Side-chain changes in a minibinder against a bacterial pyrophosphokinase

Target, bacterial 2-amino-4-hydroxy-6-hydroxymethyldihydropteridine pyrophosphokinase: MTDKIYILLGSNLGNRKQNLETAIFKLQQRVDICINRVSSVYETEPIDLQDNGNSFLNQVIEISFDGFPENLLTTLEIIEFEMGRKNKGNYQSRIIDLDILFFNDRIVNSKTLKIPHKEILNRPFAMIPLLELESDLVHPEEKILVSHFLNKKNRNNVKLYN

Starting minibinder, 83 residues: MSDKEEEKEFEKLARKVLKMQKKKSRREIRKAKSKKEREEAAEELVQQYKIIAEIMRKVSPRVFFKFKPQIRREIRWLYRQME

Backbone model:
Amino acid sequence: MTDKIYILLGSNLGNRKQNLETAIFKLQQRVDICINRVSSVYETEPIDLQDNGNSFLNQVIEISFDGFPENLLTTLEIIEFEMGRKNKGNYQSRIIDLDILFFNDRIVNSKTLKIPHKEILNRPFAMIPLLELESDLVHPEEKILVSHFLNKKNRNNVKLYN
Amino acid sequence: MSDKEEEKEFEKLARKVLKMQKKKSRREIRKAKSKKEREEAAEELVQQYKIIAEIMRKVSPRVFFKFKPQIRREIRWLYRQME
Repeated sequence: MTDKIYILLGSNLGNRKQNLETAIFKLQQRVDICINRVSSVYETEPIDLQDNGNSFLNQVIEISFDGFPENLLTTLEIIEFEMGRKNKGNYQSRIIDLDILFFNDRIVNSKTLKIPHKEILNRPFAMIPLLELESDLVHPEEKILVSHFLNKKNRNNVKLYN
Repeated sequence: MSDKEEEKEFEKLARKVLKMQKKKSRREIRKAKSKKEREEAAEELVQQYKIIAEIMRKVSPRVFFKFKPQIRREIRWLYRQME
């Protein structure tokens, strides 16, 4: 049985594409992780003039992981730390941000971890690359296709990155 | 000894270490007399496999990737002992 665990990668600081590639390389070096599929890279422009952040590059990967969701969270936090992440959970400039979107069909709701990701259904920049990999993905809590939520969102500022 | 010969010798050592570690894992899990003891033993053994894997990766990425599937199966088996 193959895991379907989806990780969102994001970077808006420095060489953004290289940061995504470095994060993928670091994940590949972990003994308990295999990368199954990698989405295209997408660029998200700021929506309004008061947003002073750089544009993000985002990418979704599908992985297998040999542990509990909390162990994966710790692994991702270690990689973020190694790459110089500051202000976790803040949308300011980041070298790398690694978020768990889905962990198979599990629902986790603890102080430190929400799976599926609490904001996934509100974020076209996450849903677009995710649905590239799994177009028929059903949200395990909502019991509705993720694509249904994407179709209701403004996604004009999310473009394929070349 | 050439780098290629050194890597083959390391591969033989890695295979032996993993065989010994598997026997240790099975023994330690069998010795556990409660769910709590089994969980603690399994957690420690997972960390031991991760240390072994990291040493392999630093010495020879080729040997690491060769044995990664085997190590993953053992780690997965250990997590199942915690359930």

The site centers on two target loops, R30 to D32 and D66 to F68, where nonpolar V31 and F68 lie among charged side chains. From the binder's second helix, K50 forms a salt bridge with target D32, A53 touches V31 and R57 rests on Q29. Along its third helix, F64, K68, I71 and R72 gather around target V31, R72 and R76 pair with D66, and Y79, M82 and E83 reach F68.

All structures, and all verdicts on whether a change strengthens, weakens or maintains binding, are computed rather than measured. Each candidate is built on and compared with the working design, the best so far.

The first candidate combines S34T, K50N and R76I, and predicted affinity increases. The binder shifts its pose. On the second helix, N50 gives up the lysine's salt bridge with target D32, lying instead against R30 and hydrogen bonding to the backbone of V31. On the third, I76 still touches target D66 but cannot pair with its charge. Loop position 34 makes no lasting contact either way. Elsewhere, binder E43 gains target T74 and binder Q47 gains R30 and I78, while binder A53 leaves V31 and K68 loses its bonds to the backbone of Q28 and R30. The new seating may explain the gain, but no single change can be credited. This becomes the working design.

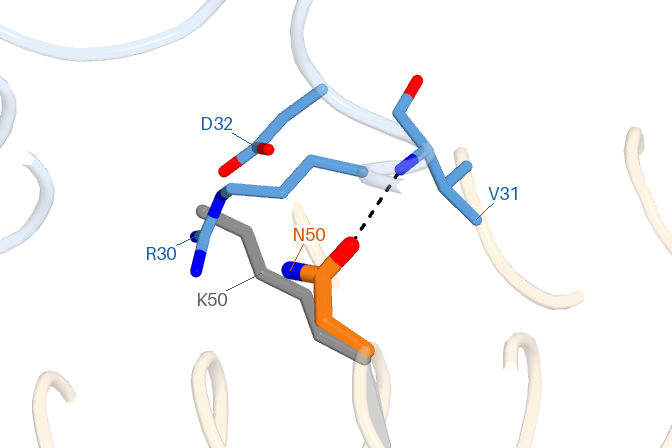
K50N beside target R30, V31 and D32, with the old binder laid onto the new pose, the old side chain gray, the new one orange and target residues blue. Only one of the repeated predictions is pictured each time, with dashes for its possible hydrogen bonds; the text follows the consensus of the predictions, so the two can differ.

R57Q, Y79R and E83S together are predicted to diminish binding sharply. No reliable pose emerges, so only the old contacts can be read. Binder R57 hydrogen bonds to target Q29, and the terminal E83 rests on F68. Binder Y79 hydrogen bonds to target D32 and also lies against F65, D66, G67 and N71. Losing that broadly engaged ring is a plausible cause, though it is not tested alone.

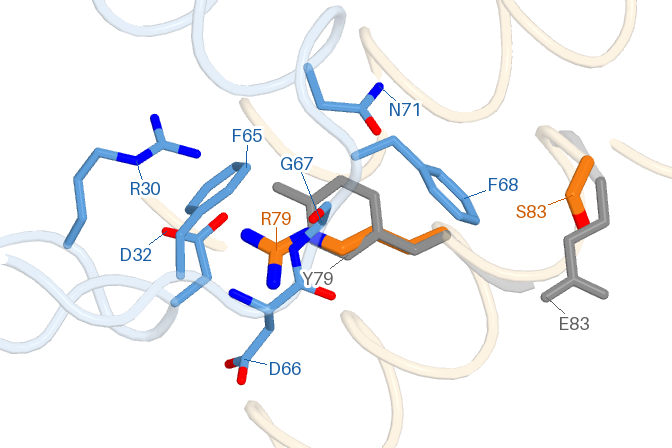
Y79R and E83S on the earlier pose, near target D32, F65 to F68 and N71.

With V46A, I71L and R72L, predicted affinity decreases steeply, and the binder cannot be placed with confidence. In the working design, second-helix V46 only grazes target R30 and D32, while I71 and R72 both press on V31 and R72 pairs with D66. Leucine can offer nonpolar surface at either position, but it cannot replace that salt bridge, which may be part of the cost.

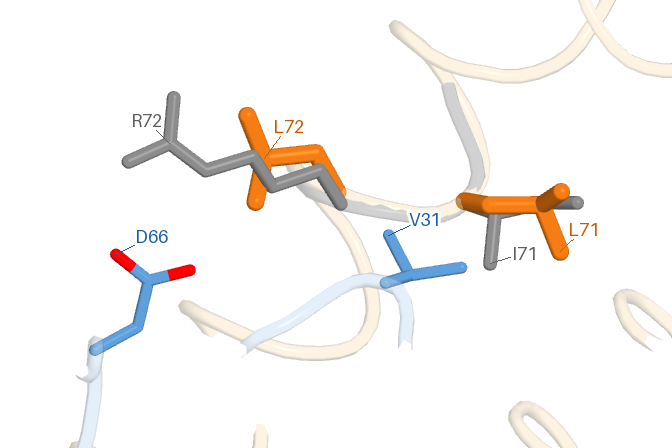
R72L and I71L on the earlier pose, with target V31 and D66.

Q47I, made alone, is computed to be unfavorable. The glutamine hydrogen bonds to target R30 and lies against I78. Isoleucine holds neither contact, and binder E43 also slips off target T74. Although I78 might seem a natural partner for a hydrophobic residue, this position appears to need a longer side chain with a polar tip for R30. The working design keeps Q47.

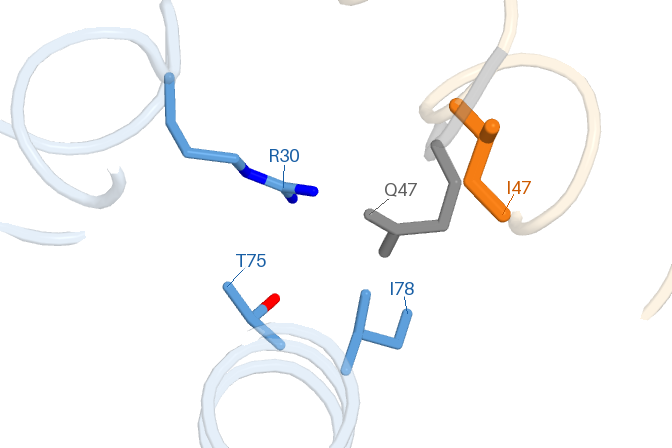
Q47I with target R30, T75 and I78.

The next candidate carries N50Q, K68W and Y79N and is computed to be strongly unfavorable, with no dependable pose. Glutamine lengthens the side chain that reaches the backbone of target V31, and tryptophan adds bulk where binder K68 merely brushes that valine. Asparagine at 79 is probably too small to span target D32 and the stretch from F65 to G67 as tyrosine does. Any of these could contribute.

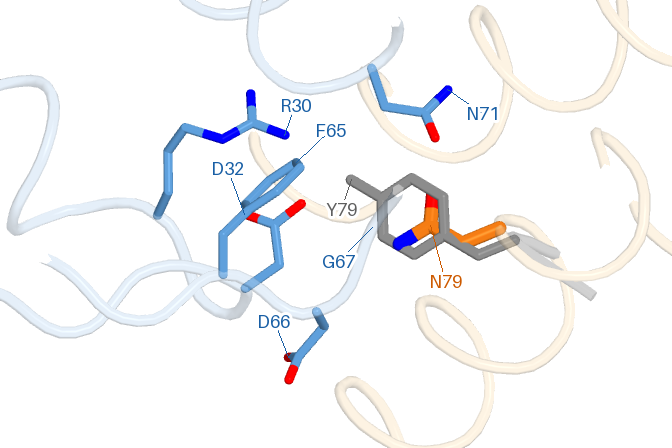
Y79N on the earlier pose, among target D32, F65, D66, G67 and N71.

E43S, V46E and Y79W bring a large decrease in predicted affinity and leave the binder's placement uncertain. Serine shortens a second-helix side chain that hydrogen bonds to target N71 and touches T74. Glutamate at 46 puts a negative charge near target D32 as well as R30. Tryptophan keeps position 79 aromatic, but is bulkier and lacks the tyrosine hydroxyl. In this combination, at least, an aromatic ring there is not enough.

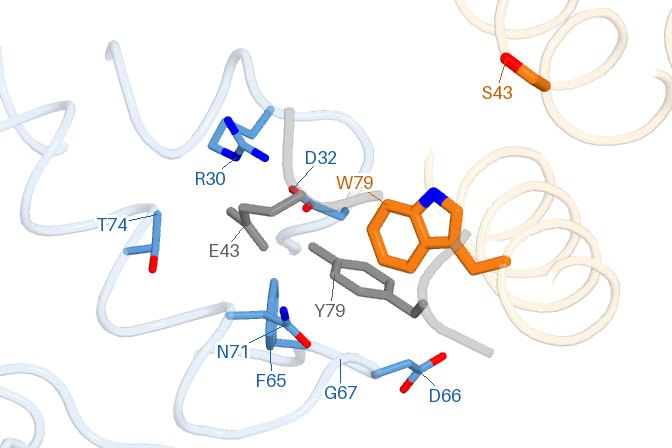
Y79W and E43S with target residues including D32, D66, N71 and T74.

Pairing E43D with I71R is predicted to diminish binding greatly. Aspartate keeps the charge at 43 but has less reach toward target N71 and T74, while arginine brings a charge into the nonpolar contact between binder I71 and target V31. Both are plausible liabilities, and there is no trustworthy pose to show what either new residue does.

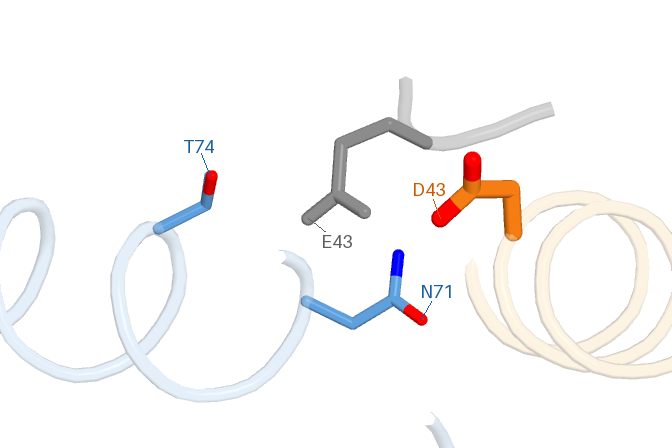
E43D with target N71 and T74.

V46L, R57T and R72Y are computed to be highly unfavorable as a set, and no convincing pose is found. Leucine enlarges a residue at the fringe of the interface. Threonine is probably too short to keep the hydrogen bond from binder R57 to target Q29, and tyrosine at 72 might cover target V31 but has no positive charge for D66. The working design is still the first candidate.

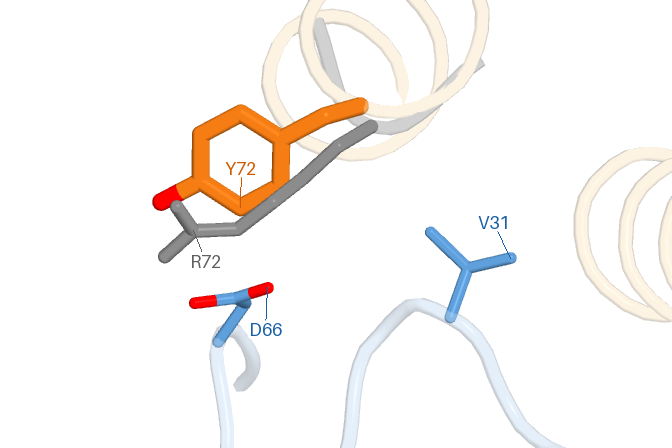
R72Y on the earlier pose, beside target V31 and D66.

The single change Q47E is predicted to boost binding. The hydrogen bond to target R30 becomes a salt bridge, made by a side chain of nearly the same shape. Position 47 no longer rests on target I78, and binder E43 loses its packing against T74, so the charge pairing seems to outweigh both losses. Q47I lost that same packing without holding R30, which supports the arginine as the partner that matters. E47 joins the working design.

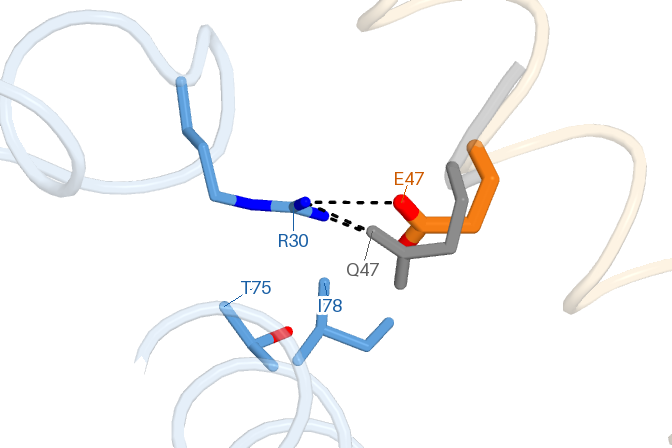
Q47E with target R30, T75 and I78.

A42G with R80K leaves predicted affinity about the same. Neither position 42 on the second helix nor 80 on the third has a persistent target contact, before or after. Binder E43 picks up a hydrogen bond to target N71 and packing on T74, and E47 reaches I78, while binder F64 comes away from V31. These rearrangements give no clear net benefit, and the changes are not kept.

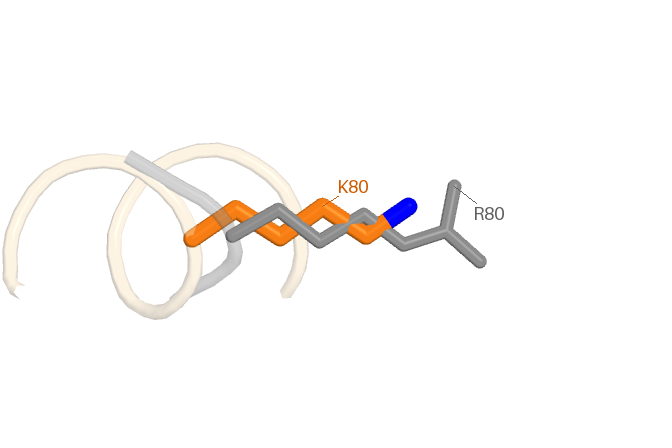
R80K, with no target residue near enough to draw.

When E47I, I76R and M82N are combined, predicted affinity decreases sharply and the pose becomes unreliable. Isoleucine removes the salt bridge with target R30, echoing its earlier poor result at 47. Arginine at 76 restores the starting residue beside target D66, and asparagine replaces a third-helix methionine that only skims F68 and N71. Position 47 is a reasonable suspect, but may not account for so large a drop.

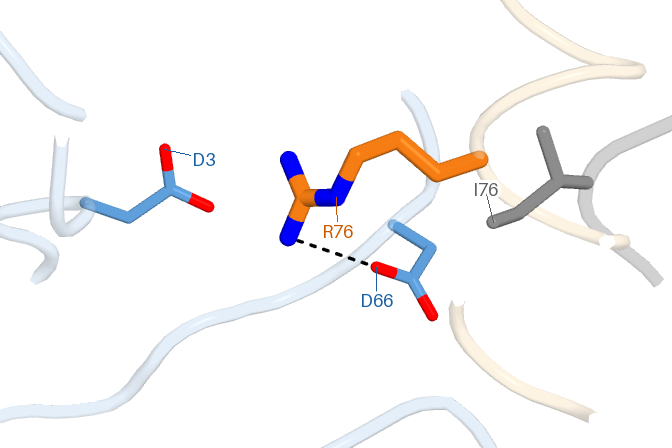
I76R with target D3 and D66.

A candidate with N50I and I76D is computed to be very unfavorable, without a well-defined pose. The isoleucine side chain cannot make the asparagine's hydrogen bond to the backbone of target V31. Aspartate at 76 replaces a nonpolar contact with target D66 by a like charge, which would be expected to repel. The two effects cannot be separated.

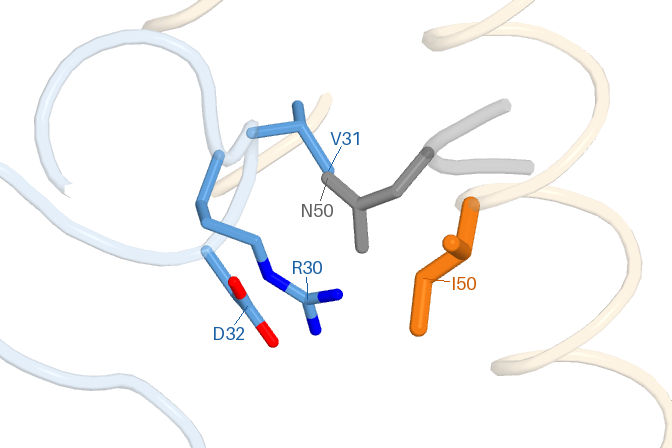
N50I with target R30, V31 and D32.

E47K, Y79H and E83M are predicted to diminish binding severely, and their new contacts cannot be assigned. Lysine reverses the charge facing target R30, probably turning attraction into repulsion. Histidine offers a smaller ring where binder Y79 meets target D32, D66, G67 and N71, and methionine alters the residue resting on F68. The charge reversal fits the other results at 47, though it is not isolated here.

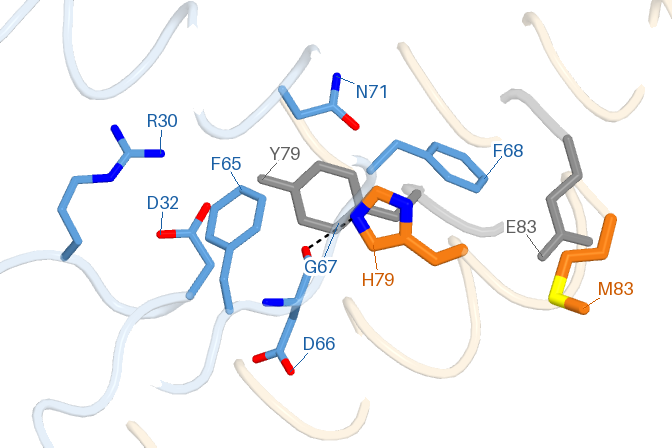
Y79H and E83M near target D32, F65 to F68 and N71.

Introducing R57A, I75S and E83D makes predicted affinity decrease by a wide margin, with no credible pose. Alanine cannot supply the arginine's hydrogen bond to target Q29. Binder I75, on the third helix, lies over target V31 and D32, and a small polar serine would probably leave that surface poorly covered. Aspartate shortens the side chain that reaches target F68. The Q47E candidate remains the working design.

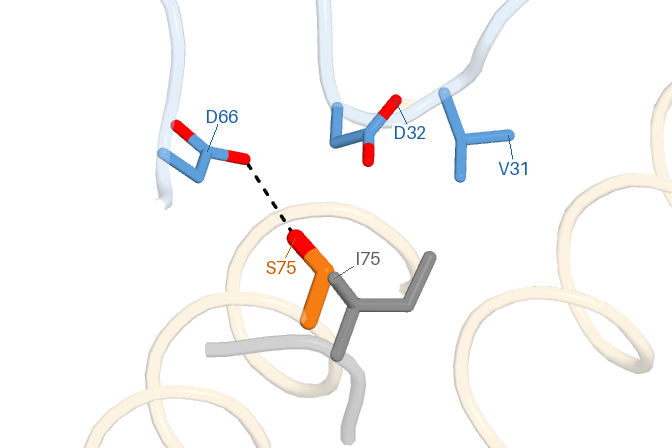
I75S with target V31, D32 and D66.

S2L, D3G and F67L are computed to be favorable. Binder positions 2 and 3 lie in the N-terminal loop and 67 in the third helix, and none has a stable target contact in either form. The contacts do not explain the gain, although an effect on the binder's own fold is possible. All three changes pass into the working design.

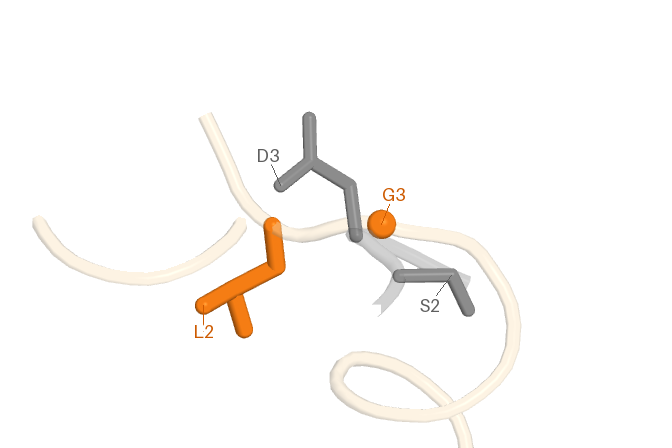
S2L and D3G, with the old binder laid onto the new pose and no target residue close enough to draw.

A42G and E43Q together are predicted to boost binding. Binder E43, which at this point hydrogen bonds to target T74, gives way to a glutamine that hydrogen bonds to N71 and lies against T74. Binder E47 also gains packing on target I78, while G42 has no steady target contact. A42G with R80K produced these same added contacts without a benefit, which hints that the neutral amide at 43 matters, though the backgrounds differ and E43Q is never tried alone. Both changes are kept.

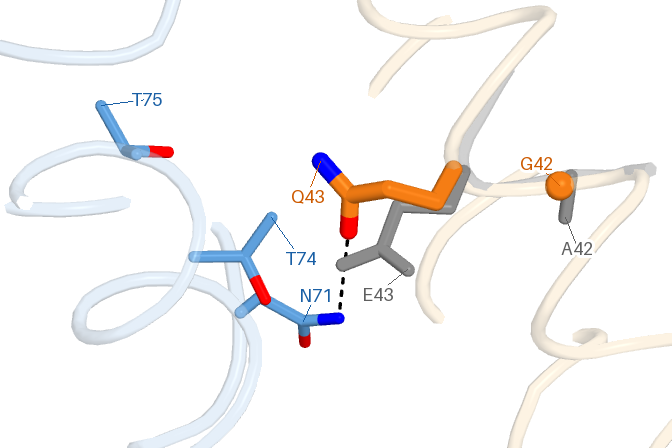
E43Q and A42G with target N71, T74 and T75.

This last candidate is the best overall, with a confidently modelled interface and a large increase in predicted affinity over the start. It carries S2L, D3G, S34T, A42G, E43Q, Q47E, K50N, F67L and R76I.

Final design: MLGKEEEKEFEKLARKVLKMQKKKSRREIRKAKTKKEREEAGQELVEQYNIIAEIMRKVSPRVFFKLKPQIRREIIWLYRQME

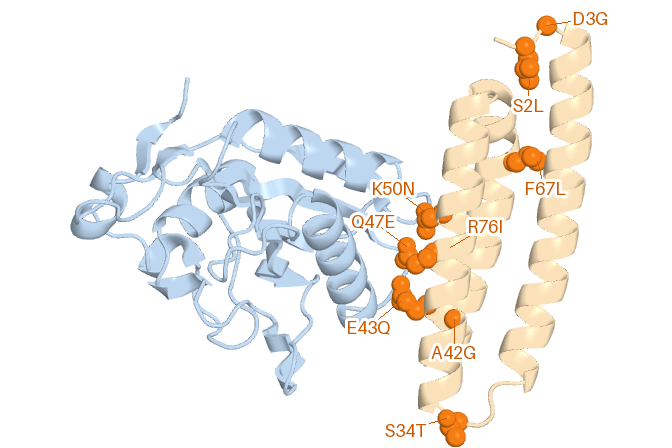
The whole final complex, with the target pale blue, the binder pale orange and side chains that differ from the start as orange spheres.

Against this target, the predictions favor a second helix that presents polar side chains of the right reach. The clearest case is glutamate at 47, paired with target R30, since single changes rank it above glutamine and glutamine above isoleucine. Alongside it are glutamine at 43 for target N71 and T74, asparagine at 50 for the V31 backbone, and arginine at 57 for Q29.

On the third helix, they favor nonpolar cover for target V31 from binder F64, I71 and I75, an arginine at 72 that both touches V31 and pairs with D66, and isoleucine at 76 against D66. Tyrosine at 79 links target D32 to the region from F65 to N71, and the terminal E83 rests on F68. These preferences are less certain, because they come from modelled contacts and grouped changes.

The predictions argue against a hydrophobic or positive residue facing target R30 from position 47. With the same caution about grouped changes, they also disfavor charged or small polar residues at 71 and 75, an acid at 76 beside target D66, and replacing R57, R72 or Y79.